Changing a nanobody against an integron protein from Sphingomonadales

Target sequence, possibly a single domain of the protein: MLSLLLIGATPASSPVIIGKAGPDLDACLSVGEVGGFKDPAKSFLSVRAAPDTKAREIDRLKGGHWVVMCDDAKDGTWTGIVYAPGDSREMDCGTGSPVESERPYDGPCKSGWVSSKYIKIIAG

Starting nanobody sequence: QVQLVESGGGLVQAGGSLRLSCAASGSISSIDGMGWYRQAPGKQRELVAVITVGDFTTYADSVEGRSTISSDNAKNTVYLQLSSLKPEDTAVYYCNADASDDPYNPGGIIYWGQGTQVTVSS

Predicted starting complex, target first:
Amino acid sequence: MLSLLLIGATPASSPVIIGKAGPDLDACLSVGEVGGFKDPAKSFLSVRAAPDTKAREIDRLKGGHWVVMCDDAKDGTWTGIVYAPGDSREMDCGTGSPVESERPYDGPCKSGWVSSKYIKIIAG
Amino acid sequence: QVQLVESGGGLVQAGGSLRLSCAASGSISSIDGMGWYRQAPGKQRELVAVITVGDFTTYADSVEGRSTISSDNAKNTVYLQLSSLKPEDTAVYYCNADASDDPYNPGGIIYWGQGTQVTVSS
């Protein structure tokens, strides 16, 4: 009677795609700031390998960290971000110029997926 | 679990205004943010406005300057005031909430309402 037990069906990873605005615009168009927390001093935003709460957590961002907003998923409820690993306001990630076509991010910064409500657009 | 009930939709003339309401019930202490999305005929569902418990607000470009999202915590209700309505605002408007069991890591668990129709006639 045991039908099927699907364990570990969570996606392993989903790359953040850059260049979706086309070859005439920067690879990613917006900068956001992490926040909107009930308890900012203790809170963090999980960065995940895929746009899913069950996906592997790959990083944690404190409020005030700046991120480049490059991609979206699930009706815009998840945002694909690119961000500097050691400086909350570093923006030199190779996303400030055009790319020829859509491609997975493979530059010097980190990338991953966050819940969109906790990123406030500050530029772009 | 969280339940969301939208109200306030209807037929309105272009240039008019509406206030949409979304009442939350159930495990409401776990809600970290709420928002409004809409789906026009033949189109994908899109963000309209969001508000977090930490008072972040975000608006889609298409409604910026014509909409206000607000909350009434005593009623567990989020409102969307729409003004200067255009025929292209015609859509089903969905309330959305996200929640977490972790008080320090918000969001991720998504709840949707059933939607309320807004029709803007020219």

The site combines target strands, carrying Ser46, Arg48, Thr77, Trp78 and Ser115, with loops carrying Gly36, Phe37, Lys38, Phe44, Lys117 and Tyr118. The nanobody meets it with all three CDR loops and part of its framework. Residues are numbered sequentially along each chain, not by an antibody scheme.

All structures and binding effects here are computed; none is measured. Each mutant is made from, and compared with, the best design so far, called the parent.

Where does the N96W, P106W mutant stand relative to the parent in predicted binding?

Result: Far behind. In the parent's CDR3, Asn96 hydrogen-bonds to target Lys117, and Pro106 rests against target Phe37 and Tyr118. The mutant cannot be placed reliably on the target. Two tryptophans may be too bulky, but neither can be blamed individually.

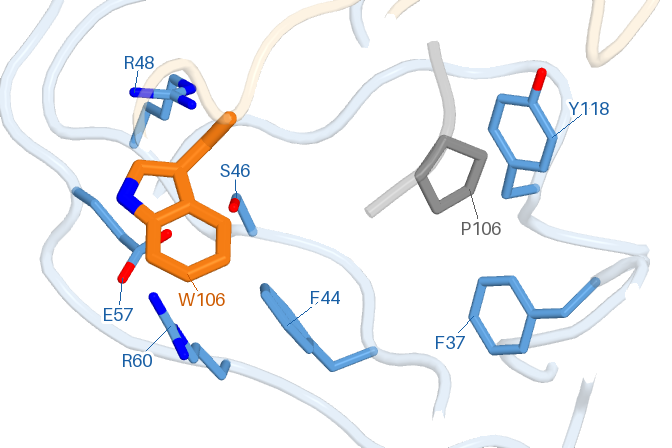
P106W laid onto the parent's pose near target Phe37, Phe44 and Tyr118, with the old side chain gray, the new one orange and target residues blue. These views use one predicted model apiece and draw its polar contacts as dashes; the description keeps to bonds found in a majority of the models.

How do N96S and Y104F together affect the computed favourability of binding?

Result: It drops sharply. Yet Ser96 still hydrogen-bonds to target Lys117, and Phe104 in CDR3 keeps the tyrosine's contacts with target Asp39, Lys42 and the Phe44 backbone. Binder Asp98 loses its hydrogen bond to target Tyr118 but gains a salt bridge with Lys117. These contacts do not explain the loss.

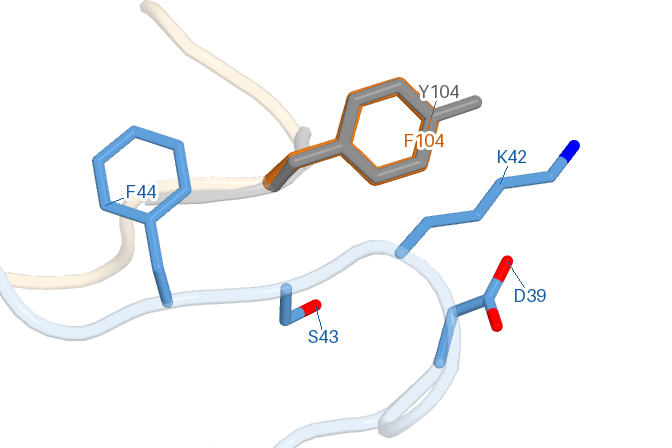
Y104F beside target Asp39, Lys42, Ser43 and Phe44.

Say we put D98E and N105D into CDR3. Is the prediction a gain, a loss or no real change?

Result: A gain, and this mutant becomes the parent. Asp98 hydrogen-bonded to target Tyr118; the longer Glu98 instead bonds to Ser115 and forms a salt bridge with Lys117. Asp105 keeps the asparagine's contact with target Phe44 and a hydrogen bond to Ser46, and adds a salt bridge with Arg48, despite lying near the like-charged Glu57. Pairing acids with the target's basic residues probably helps, though the credit cannot be divided.

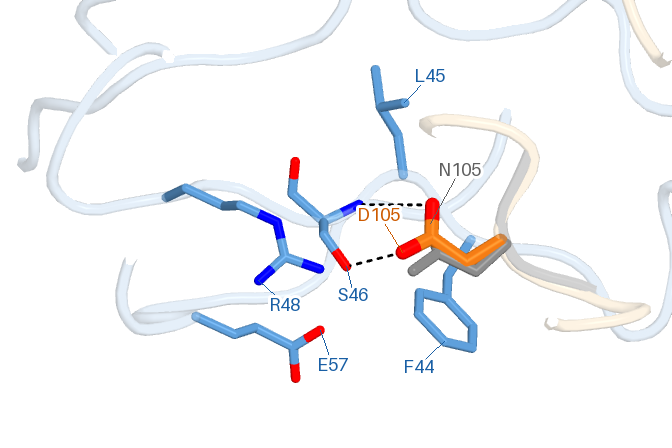
N105D among target Phe44, Ser46, Arg48 and Glu57.

Is the E98W, I109Q mutant expected to hold the target as well as the parent does?

Result: No, far less well. No dependable model of the complex emerges. Tryptophan cannot reproduce the salt bridge from Glu98 to target Lys117, whereas Ile109 in CDR3 only grazed target Thr53. That makes position 98 the likelier cause, without proving it.

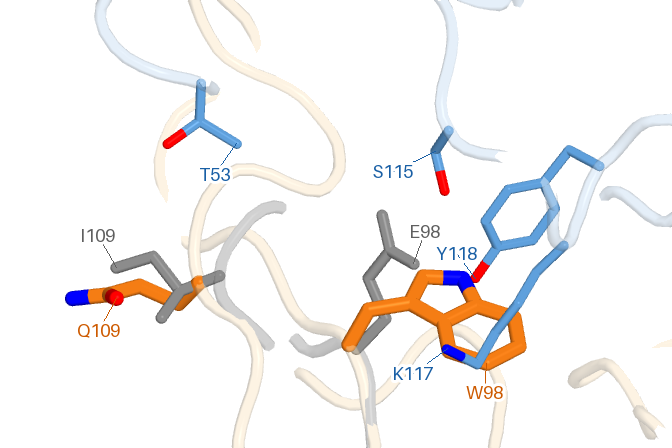
E98W and I109Q laid onto the parent's pose, with target Thr53, Ser115, Lys117 and Tyr118.

True or false: the G107N mutant is predicted to bind less tightly than the parent.

Result: False; it is predicted to bind more tightly and becomes the parent. Gly107 in CDR3 made only glancing contact with target Thr53, Ser115 and Tyr118. Asparagine reaches target Trp78 and hydrogen-bonds to Arg48, while binder Tyr104 gains a backbone hydrogen bond to target Ser43. The small polar side chain seems to fill unused space.

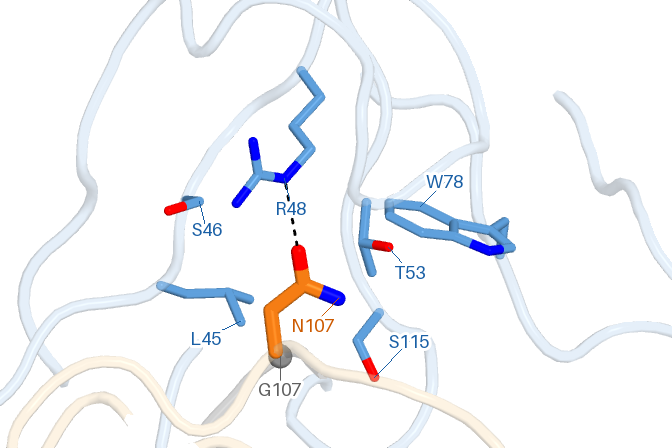
G107N near target Ser46, Arg48, Trp78 and Ser115.

Where do the predictions place N96H relative to the parent?

Result: Far behind. His96 retains the hydrogen bond to target Lys117 and adds contact with Thr77. However, framework Arg45 loses its salt bridge with target Asp75, and binder Tyr104 its bond to target Ser43. The ring may disturb the wider fit. Since the smaller serine also appeared in a losing mutant, size need not be the whole story.

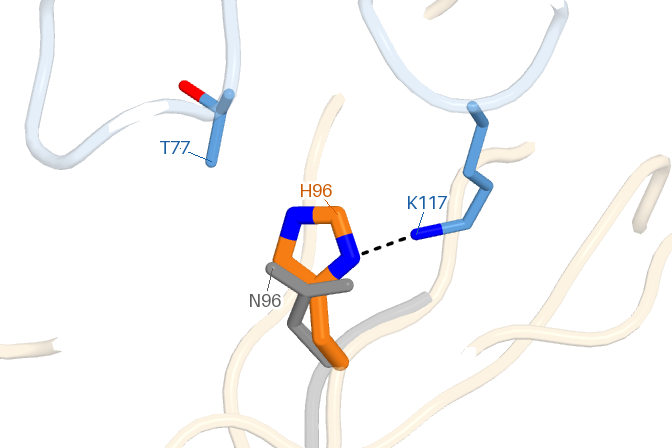
N96H beside target Thr77 and Lys117.

What does T52N do to the modelled favourability of binding?

Result: It falls steeply. Thr52 in CDR2 hydrogen-bonds to the backbone of target Gly36 and lies against Tyr118. Asparagine still touches both, but bonds to the Lys117 backbone instead. The particular bond to Gly36, or threonine's compact branched shape, appears to matter.

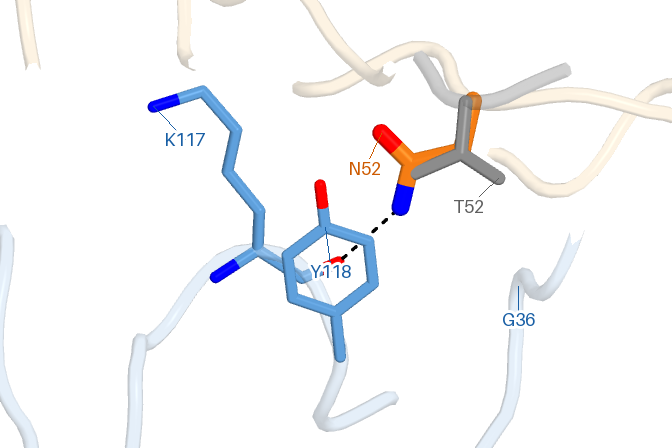
T52N with target Gly36, Lys117 and Tyr118.

Suppose CDR1 receives D32N. Should we expect a gain, a loss or no real change?

Result: No real change is predicted, so the parent stays. The salt bridge from Asp32 to target Lys38 becomes a hydrogen bond, and Asn32 also touches Tyr118. The backbones of binder Ser29 and Ile31 gain bonds to target Lys38, while binder Gly33 loses its bond to target Tyr118 and Glu98 its salt bridge to target Lys117. These shifts seem to cancel.

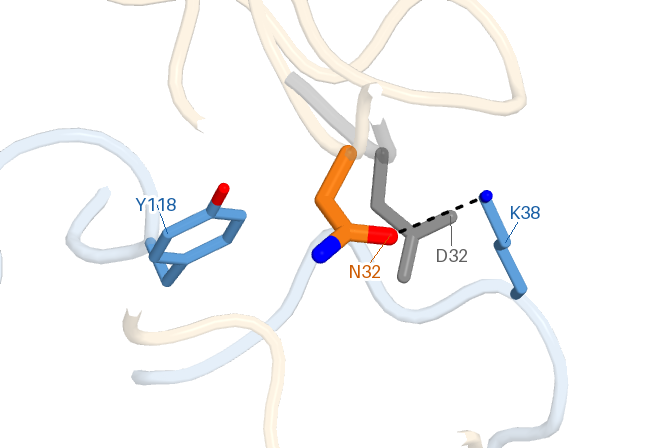
D32N beside target Lys38 and Tyr118.

With N96S and D105T, does the modelled nanobody still hold on as well as before?

Result: No, its predicted hold is much weaker. In the parent, Asn96 bonds to target Lys117, and Asp105 bonds to target Ser46 and touches Phe44. The mutant's placement is too uncertain to show what survives. N96S has now appeared in two poor mutants, which is suspicious, but it had a partner each time.

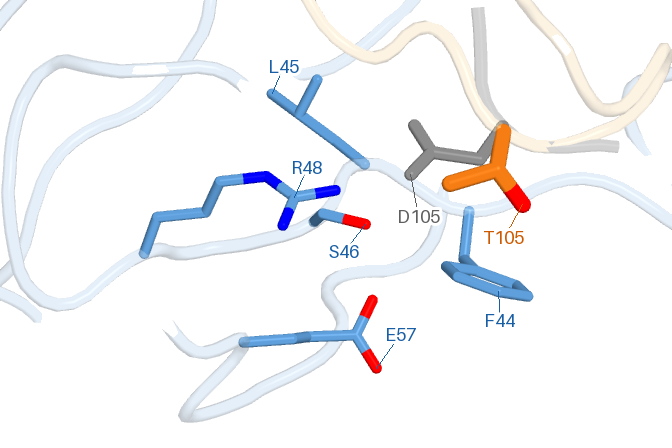
D105T near target Phe44, Ser46, Arg48 and Glu57.

True or false: G35V weakens predicted binding.

Result: True, and greatly. Binder Gly35, at the end of CDR1, only brushes target Lys117, yet with valine there the complex cannot be modelled with confidence. Glycine may leave space that the lysine, or the nanobody's own fold, requires.

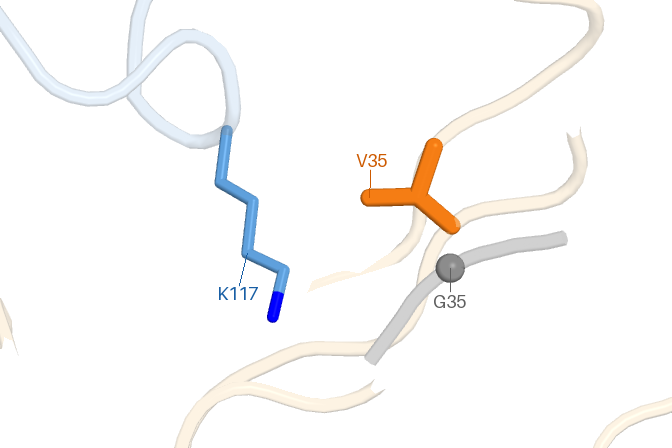
G35V beside target Lys117.

Is the V53K, G108Y mutant computed to be ahead of, behind or level with the parent?

Result: Far behind. Lys53 in CDR2 touches target Lys38 as valine did, but brings positive charges together. Tyr108 in CDR3 turns a faint contact with target Thr53 into packing and a backbone hydrogen bond. Meanwhile binder Asp32 loses its salt bridge with target Lys38, and binder Tyr104 and Asn107 lose their bonds to target Ser43 and Arg48. Repulsion, a displaced CDR3 or both could be responsible.

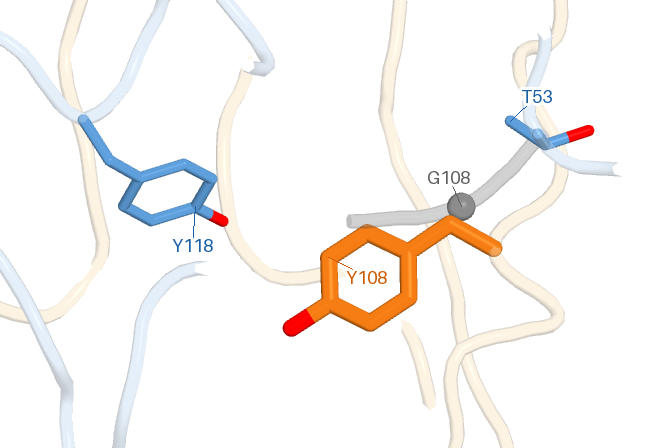
G108Y with target Thr53 and Tyr118.

How does predicted binding respond to G35S with G108E?

Result: It becomes far less favourable. Binder Gly35 and Gly108 scarcely met target Lys117 and Thr53, respectively, and the mutant has no trustworthy bound structure. Either glycine might supply necessary room or backbone flexibility.

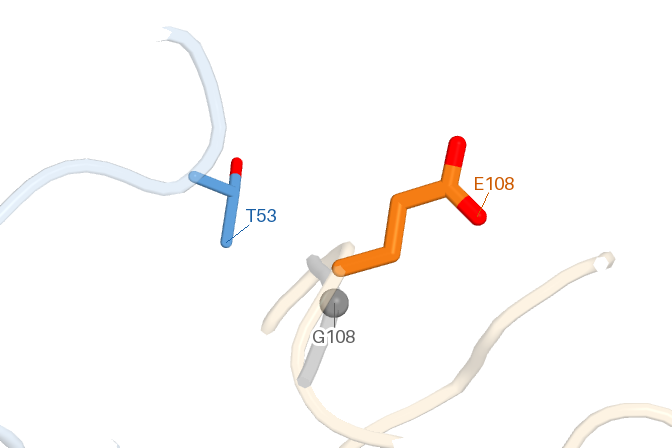
G108E beside target Thr53.

Say we introduce T52W. Gain, loss or no real change in computed binding?

Result: A large loss, with no reliable placement on the target. Tryptophan removes the hydroxyl that bonded to target Gly36 and adds a large ring beside Tyr118. Together with T52N, this suggests a spot closely fitted to threonine.

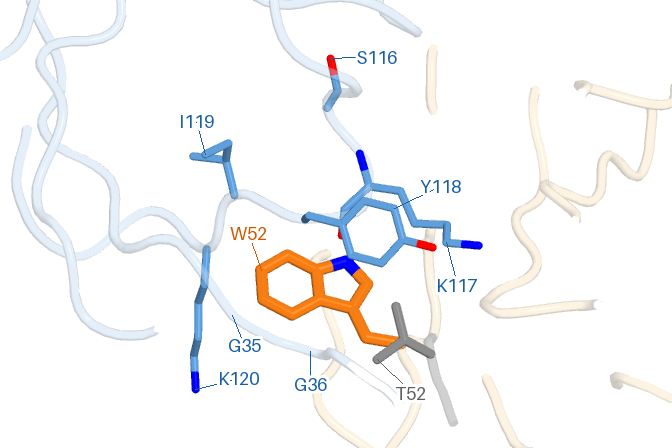
T52W near target Gly36, Lys117 and Tyr118.

Does the P106V, I110N mutant keep the parent's predicted grip?

Result: Yes, and improves on it, becoming the parent. Val106 keeps proline's contacts with target Phe37 and Tyr118 and adds Leu45. It also hydrogen-bonds to the Phe44 backbone, plausibly through the backbone NH that proline lacks. Further along CDR3, Ile110 hardly reached target Lys117, whereas Asn110 hydrogen-bonds to it and touches Thr77. The pair wins even though binder Tyr104 and Asn107 lose their bonds to target Ser43 and Arg48; either change could account for this.

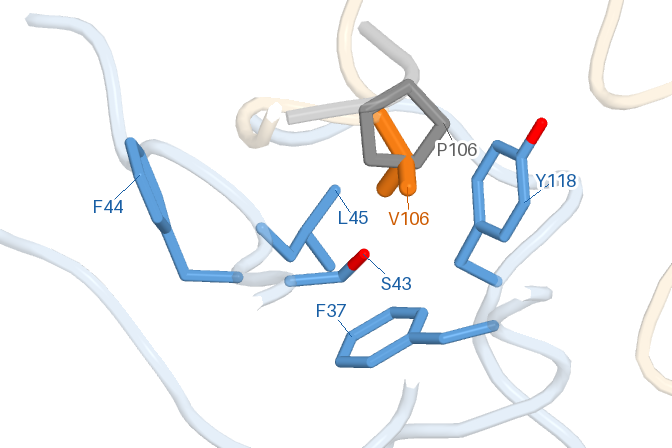
P106V among target Phe37, Phe44, Leu45 and Tyr118.

True or false: the G35D mutant is expected to bind less tightly than the parent.

Result: True, by a wide margin. Unlike glycine, binder Asp35 forms a salt bridge with target Lys117, while framework Arg45 loses some contact with target Asp75. The contacts alone do not explain such a drop. With valine, serine and aspartate all in losing mutants, there may simply be no room for a side chain.

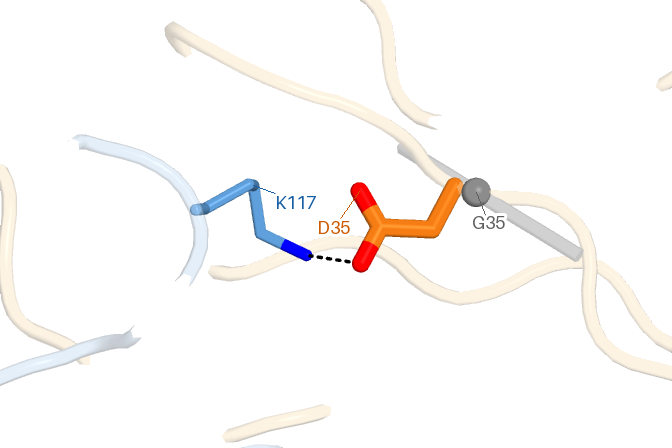
G35D beside target Lys117.

Where does the T57L, G108H mutant stand against the parent in predicted binding?

Result: Far behind. Thr57 in CDR2 only skimmed target Lys120, as binder Gly108 did target Thr53, and no convincing complex is obtained. Every mutant replacing Gly108 fares badly, hinting that the loop needs glycine, but each carries a second change.

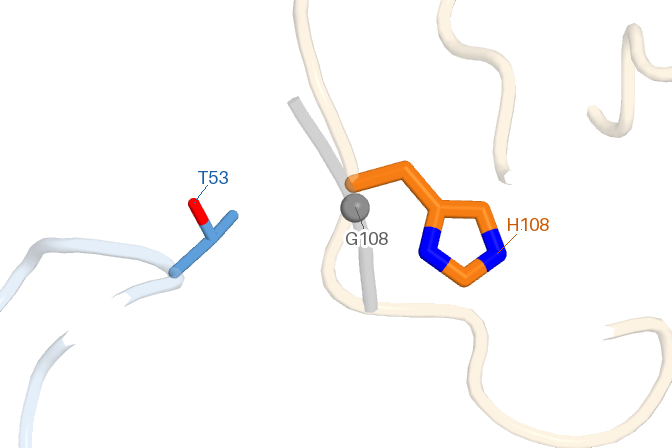
G108H beside target Thr53.

The best design overall carries D98E, N105D, P106V, G107N and I110N, all in CDR3. It is predicted to bind far better than the starting nanobody, with a confidently modelled interface.

Final sequence: QVQLVESGGGLVQAGGSLRLSCAASGSISSIDGMGWYRQAPGKQRELVAVITVGDFTTYADSVEGRSTISSDNAKNTVYLQLSSLKPEDTAVYYCNAEASDDPYDVNGINYWGQGTQVTVSS

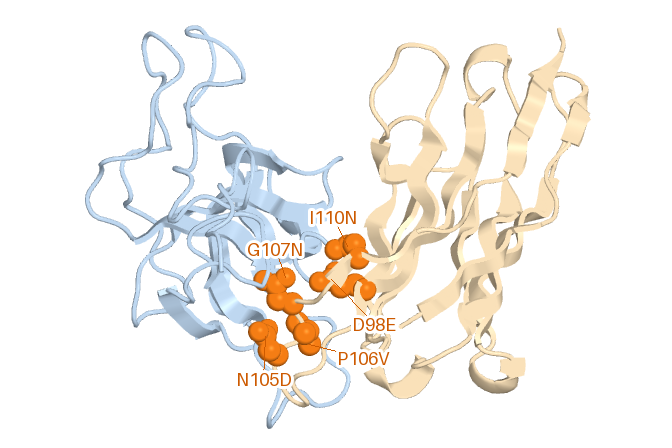
The whole final complex, target pale blue and binder pale orange, with side chains that differ from the start as orange spheres.

Against this target, the predictions favor a CDR3 with well-placed acidic and small polar residues. Target Lys117 is met by binder Asn96, Glu98 and Asn110, and target Arg48 by binder Asp105. Binder Asn107, the only improvement tested alone, ends up against target Trp78, hydrogen-bonding to Ser46 and Ser115. A modest hydrophobic side chain at binder position 106 suits target Phe37, Leu45 and Tyr118, and its backbone joins that of binder Tyr104 in bonding to target Phe44.

Outside CDR3, the predictions favor keeping binder Thr52 for the target's Gly36 backbone, and glycine at binder position 35. Position 32 accepts aspartate or asparagine. Binder Phe56 covers target Val34 to Gly36 and Tyr118 to Lys120, while framework Tyr37, Trp112 and Arg45 meet target Thr77 and Asp75, though none of these was varied.

The predictions argue against replacing binder Gly35, Thr52 or Asn96 and, less certainly, against replacing Gly108 or adding tryptophan to CDR3. A new salt bridge or extra contact is no guarantee of better predicted binding.